Acyl carrier protein: problems and solutions in minibinder design

The target is acyl carrier protein from Actinomycetes, possibly one domain of it.
Target sequence: MEKTAVLAQLKEYLETEVLRDTAIELTDETPLLEWGILTSLMTAQLVGHIRESYGLYVPAEKVVGAHFRNLDSITDLVLELDGDPHARI
Starting binder, the first incumbent: SNMTPKEKRSVLRMLRILLFNVKQDRLKKQKKLPDEFREVLVKLMSDEQVEMYDEVNDLADEGASKEEIIEVLEELIESVN

Computed backbone of the complex, before any changes:
């Protein structure tokens, strides 16, 4: 699983589902939590999207601000889970 | 002033995120972008544009209507495009 591909896919998802019709283009460092883009509801939906798209289980203890701060941190979480046999569904 | 295309995209991204938050009625604790935002914008925008940005934040702090805030912010975004 390649970092640039995962980042582009997560970016497309957020821009399509959360930021529809806004003309906002996210960068990998845009503060999603701090700037009010990613709410708790949207975070739960994103966790579901990760499961559906990558077959990866996100443990509840990893659903925290440090992992969901921006696209870069979320991508790193997906890559971490991809390398963990216990995270595969 | 003459922002590069990259600088213009960065400024518009910040302003459109602020507009998104204003329209979503998420003005409780996060009615404005972090204070460091102004430091970036001052380097890139004209004095008149910075005054409009400051007016948006002042209106939000004073509890002005959402419509009034959106009007100023959309004018600012238009001036950057």
Nothing here was measured in a laboratory: the structures are computed, and each effect is a call made from how favorably a structure prediction model rates the interface.

1. Problem: Binder Phe20 sits on helix 1. What does the change F20I do?
Solution: Predicted binding is much weaker, so the incumbent stays. Phe20 packs against target Leu19, whereas Ile20 has no reliably predicted placement. A likely reason is the loss of the broad aromatic ring, which a smaller branched side chain does not replace.

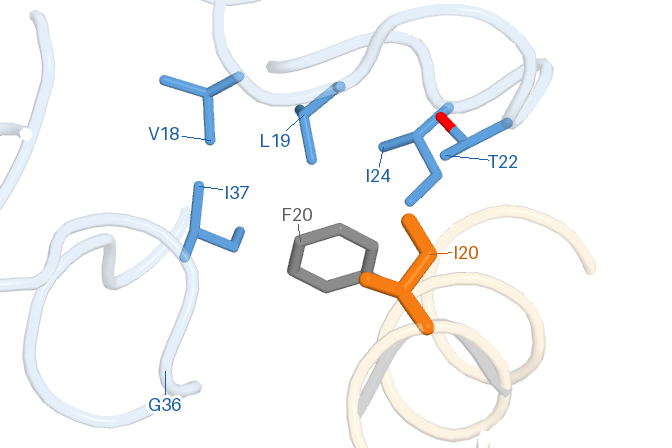
Close-up of F20I laid onto the earlier design's pose, with the old side chain gray, the new one orange and target residues, including Leu19, Ile24 and Ile37, blue. Throughout, dashed lines are the polar contacts of just the one model drawn; the description keeps to bonds found in a majority of the models.

2. Problem: Binder Arg16 is also on helix 1. How does the incumbent respond to R16F?
Solution: Computed binding goes down sharply, and Arg16 is kept. Its side chain lies against target Ala23 and Ile24; the model cannot settle Phe16 with any confidence. Perhaps this spot needs the long, charged arginine, since an aromatic ring offers size but no charge.

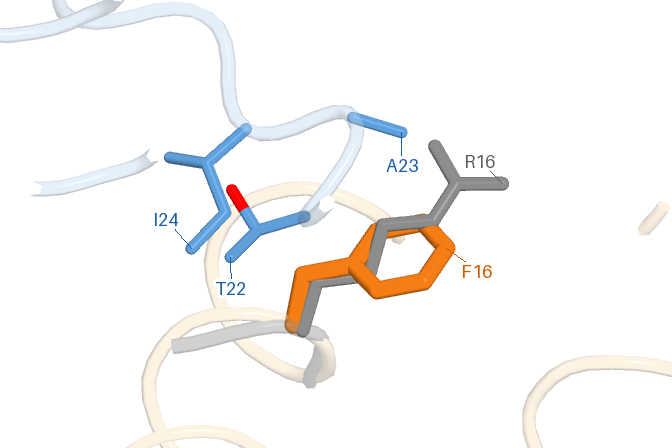
Close-up of R16F laid onto the earlier design's pose, with target Thr22, Ala23 and Ile24.

3. Problem: Helix 2 carries binder Arg26. What follows from R26L?
Solution: Predicted binding is reduced, though less drastically than in the first two candidates, and the incumbent is retained. The Arg26 side chain hydrogen-bonds to the backbone of target Gly36 and packs on target Thr39. Leu26 still packs on both residues but cannot form the hydrogen bond, which probably accounts for part of the loss. Binder Pro34 also gives up its contact with target Glu34.

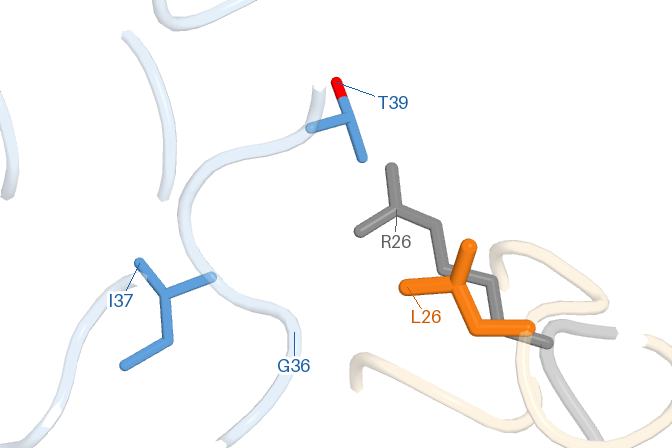
Close-up of R26L, with target Gly36, Ile37 and Thr39.

4. Problem: Three changes go in together: F20S on helix 1, with P34G and F37Q on helix 2. Where does that leave binding?
Solution: It is predicted to be far weaker, and none of the three is carried forward. In the incumbent, Phe20 packs on target Leu19, Pro34 on target Glu34 and Trp35, and Phe37 on Trp35. None of the replacements is placed reliably. All three remove nonpolar surface, a plausible cause, but the set cannot show how much each one costs.

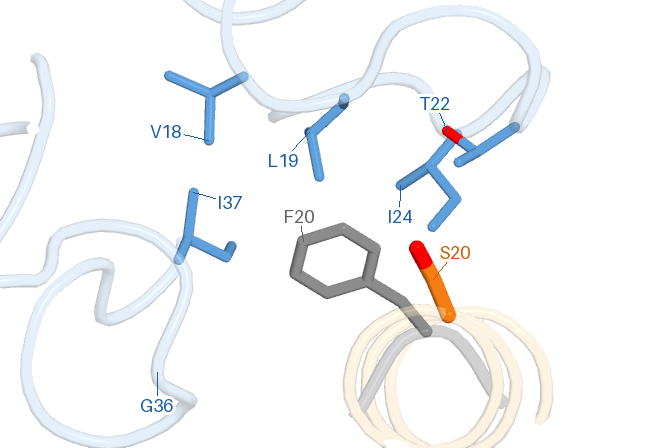
Close-up of F20S, with target residues including Leu19, Ile24 and Ile37.

5. Problem: Binder Pro34, on helix 2, is replaced alone, by P34R. Does the incumbent gain or lose?
Solution: It loses heavily in computed binding, and Pro34 remains. Proline packs on target Glu34 and Trp35, while Arg34 has no dependable position. An arginine near an acidic glutamate might sound attractive, but here the lost nonpolar packing may matter more.

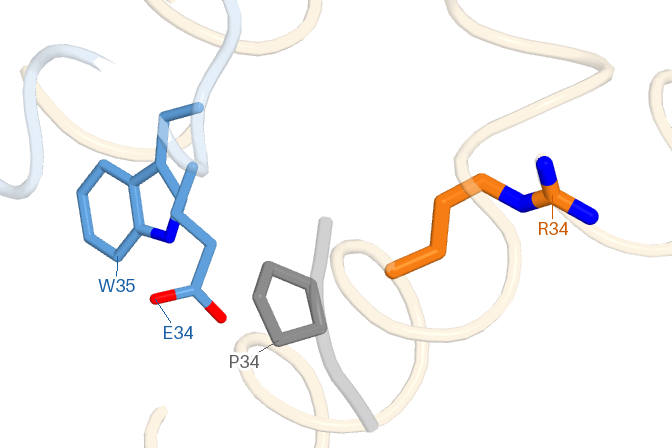
Close-up of P34R laid onto the earlier design's pose, with target Glu34 and Trp35.

6. Problem: Another triple change combines R16V on helix 1 with R26N and Q30H on helix 2. What is the effect?
Solution: Predicted binding is much reduced, and the incumbent is unaltered. Arg16 packs on target Ala23 and Ile24, Arg26 hydrogen-bonds to the Gly36 backbone and packs on Thr39, and Gln30 makes only marginal contact with Glu34, Trp35 and Gly36. The model gives no trustworthy placement for the three new side chains. Two positive charges disappear, which may contribute, but the blame cannot be divided from this candidate.

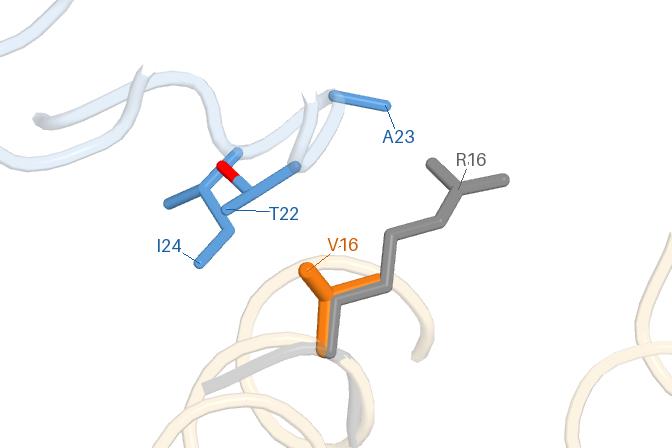
Close-up of R16V laid onto the earlier design's pose, with target Thr22, Ala23 and Ile24.

7. Problem: What does R16V do by itself?
Solution: On its own it makes predicted binding far weaker, so Arg16 stays. The packing on target Ala23 and Ile24 is replaced by a valine whose position is uncertain. This single change is therefore enough to cause a large loss, while R26N and Q30H remain unresolved. Valine is short and uncharged, so it probably cannot stand in for arginine.

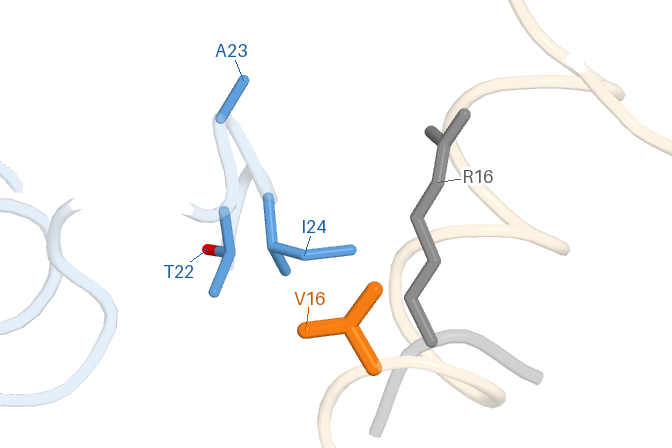
Close-up of R16V as a single change, with target Thr22, Ala23 and Ile24.

8. Problem: Lysine is the other long, positively charged option at binder position 34. What does P34K bring?
Solution: Computed binding drops steeply, and the incumbent keeps Pro34. The proline's packing on target Glu34 and Trp35 has no reliable successor in Lys34. As with arginine, a charge opposite to that of Glu34 seems not to make up for the lost nonpolar contact.

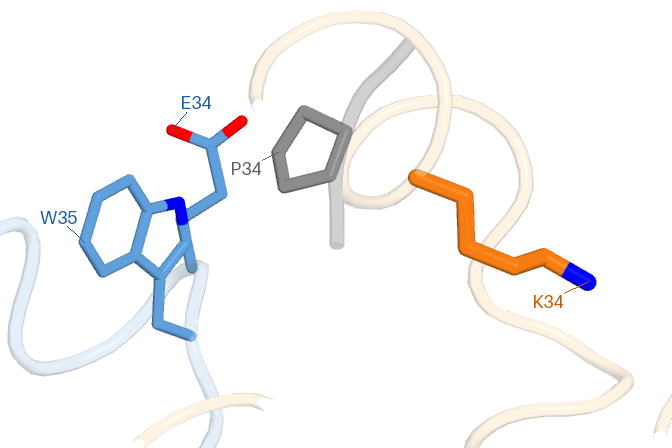
Close-up of P34K laid onto the earlier design's pose, with target Glu34 and Trp35.

9. Problem: R16E on helix 1 is joined by L33K and P34F on helix 2. How does this set fare?
Solution: Badly: predicted binding is far weaker and nothing is adopted. Arg16 packs on target Ala23 and Ile24, Leu33 on Trp35, and Pro34 on Glu34 and Trp35; the model is unsure of all three substitutes. R16E reverses a charge and L33K puts one where a nonpolar side chain was, both plausible faults, though neither is isolated.

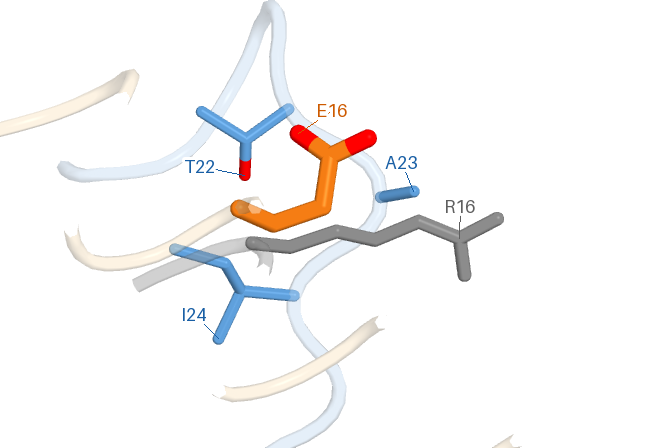
Close-up of R16E, with target Thr22, Ala23 and Ile24.

10. Problem: Binder Arg13 sits on helix 1. What happens with R13N?
Solution: Predicted binding is much stronger, and the design with Asn13 becomes the incumbent. Like Arg13, Asn13 hydrogen-bonds through its side chain to the backbone of target Glu25, and it also packs on that residue. Binder Phe20 gains packing on target Ile24, while Pro34 loses its contact with Glu34. Asparagine's shorter polar side chain may simply fit more closely here.

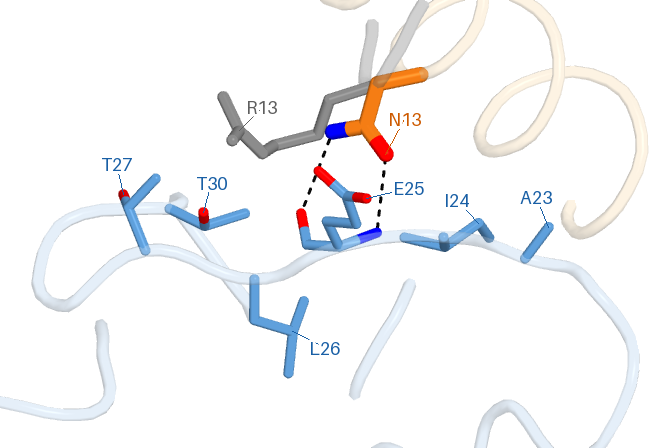
Close-up of R13N, with target residues including Ala23, Ile24 and Glu25.

11. Problem: With Asn13 in place, binder Phe37 on helix 2 is altered by F37I. What is the result?
Solution: Computed binding goes down by a large margin, and Phe37 is retained. Ile37 still packs on target Trp35, as phenylalanine does, and binder Pro34 regains packing on Glu34. The contact list alone does not explain the loss; the missing aromatic ring is a reasonable suspect.

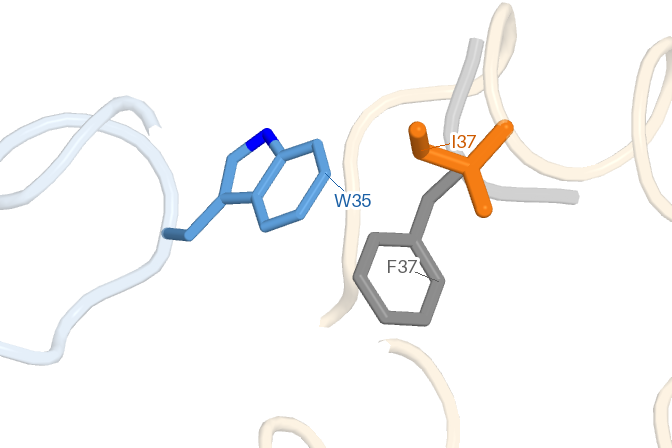
Close-up of F37I, with target Trp35.

12. Problem: R16H on helix 1 is combined with L33Q and E36Y on helix 2. Does the incumbent hold its place?
Solution: It does, because predicted binding is much weaker with the three changes. Arg16 packs on target Ala23 and Ile24, Leu33 packs on Trp35, and Glu36 only grazes Trp35. No replacement has a dependable placement. Losing arginine's long, charged side chain probably hurts, but L33Q and E36Y cannot be judged separately.

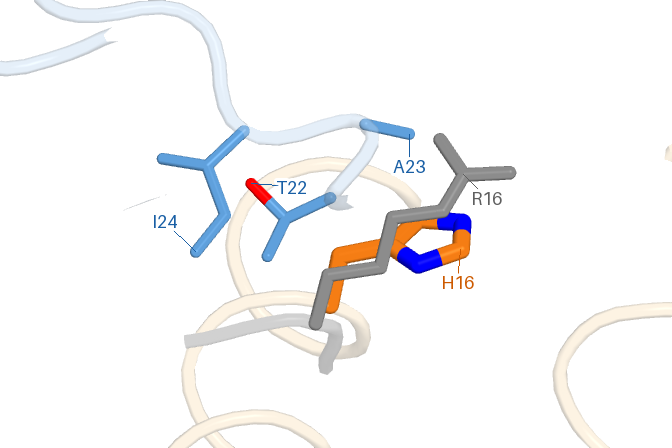
Close-up of R16H, with target Thr22, Ala23 and Ile24.

13. Problem: Binder Leu33 on helix 2 is changed alone, by L33T. What changes in the prediction?
Solution: Predicted binding is essentially unchanged, and the incumbent keeps Leu33. Leucine packs on target Trp35; Thr33 has no steady contact with the target. Binder Glu36, however, now hydrogen-bonds to Trp35 and packs on it, which may offset the loss.

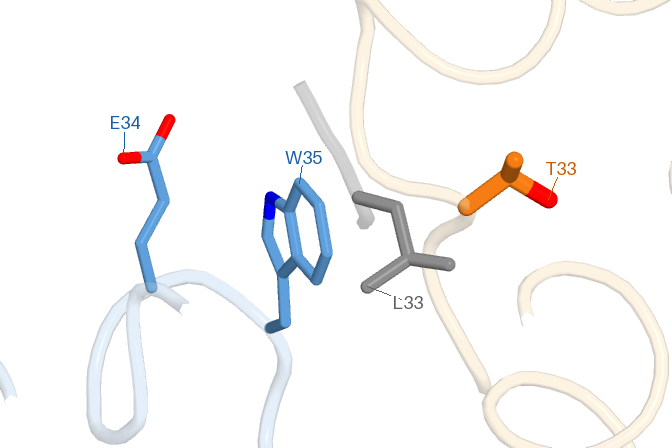
Close-up of L33T, with target Glu34 and Trp35.

14. Problem: L33T returns alongside M45L in a loop and N57S on helix 3. How does the trio compare?
Solution: Predicted binding is improved, and all three changes are carried forward. Thr33 now hydrogen-bonds through its side chain to the backbone of target Glu34 and packs on Trp35. Binder Gln30 gains packing on Gly36, while Pro34 loses Trp35. Positions 45 and 57 have no steady target contact before or after. Since L33T alone has no clear effect, the gain belongs to the combination, and its source is unresolved.

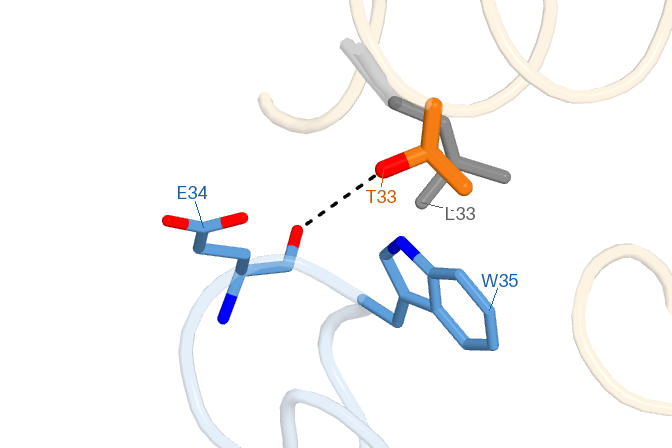
Close-up of L33T in the triple change, with target Glu34 and Trp35.

15. Problem: P34R is put into this new incumbent. Does the altered background matter?
Solution: Predicted binding is stronger this time, and Arg34 joins the incumbent. Pro34 no longer had a steady target contact, so there was little packing left to lose. Arg34 makes none either, and Gln30 loses its contact with target Gly36, so the contacts do not explain the gain.

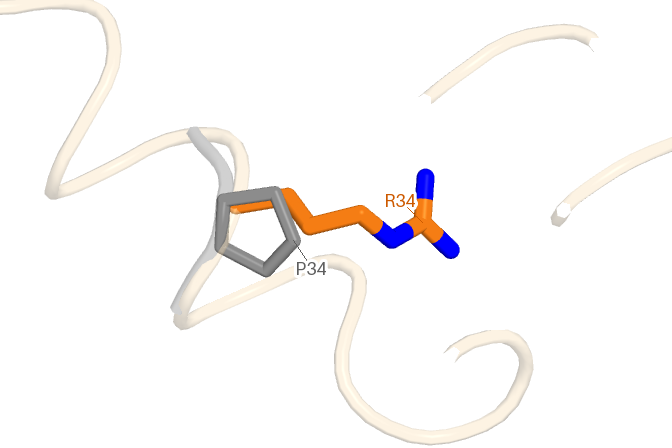
Close-up of P34R, with no target residue near enough to be drawn.

16. Problem: Binder Arg26 on helix 2 is revisited with R26Q. What is the effect?
Solution: There is no clear difference in computed binding, so Arg26 stays. Arginine now only packs on target Thr39, and Gln26 has no steady contact. That modest contact seems dispensable when the substitute is also polar.

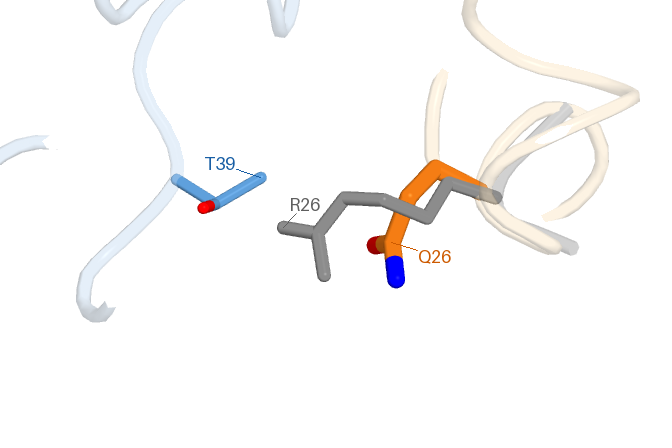
Close-up of R26Q, with target Thr39.

17. Problem: On helix 1, N13R restores the original arginine. Can the incumbent accept it?
Solution: Not according to the model: predicted binding is far weaker, and Asn13 is kept. Its hydrogen bond to the Glu25 backbone and its packing on that residue give way to an arginine without a reliable placement. The shorter side chain again appears to suit this site better.

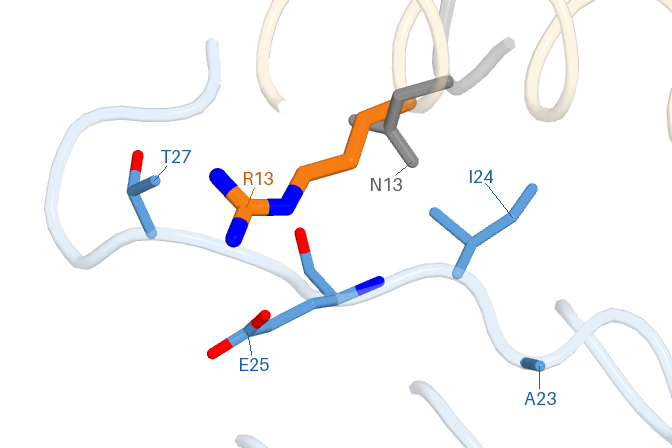
Close-up of N13R, with target residues including Ala23, Ile24 and Glu25.

The overall best is the design reached with candidate 15, carrying R13N, L33T, P34R, M45L and N57S. Its predicted binding is much stronger than the starting binder's.
Final binder: SNMTPKEKRSVLNMLRILLFNVKQDRLKKQKKTRDEFREVLVKLLSDEQVEMYDEVSDLADEGASKEEIIEVLEELIESVN

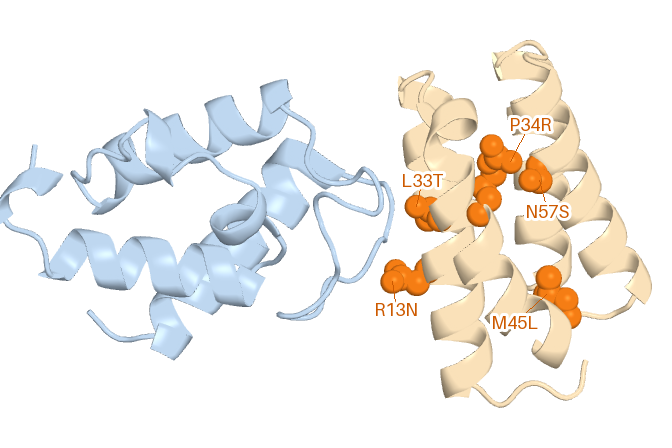
The whole final complex, with the target pale blue, the binder pale orange and the side chains that differ from the start shown as orange spheres.

What does this target want from a binder? The predictions favor an aromatic, nonpolar core: Phe20 against target Leu19, Ile24, Ile37 and Met42, and Phe37 against Trp35. Isoleucine is a poor substitute at either position. Ile17, packed on Ile24, Trp35 and Ile37, and Asn21, hydrogen-bonded to the Trp35 backbone, were never varied, so keeping them is the cautious choice.

Around that core, position 13 favors a short polar asparagine over arginine, a preference seen in both directions. Position 16 favors arginine: phenylalanine and valine each fail alone, while glutamate and histidine were tried only within failing sets. Position 26 tolerates arginine or glutamine, but leucine is predicted to be worse.

Helix 2 calls for more caution. Threonine at position 33 is neutral alone and part of a helpful trio, whereas lysine and glutamine there appear only in failing sets. At position 34, arginine hurts while proline packs on the target and helps once that packing is gone, so it is worth retesting as the background changes. Glu36 sits near the like-charged target Glu34, an apparent weakness, but its only replacement, tyrosine, came in a failing set, leaving the best choice there open.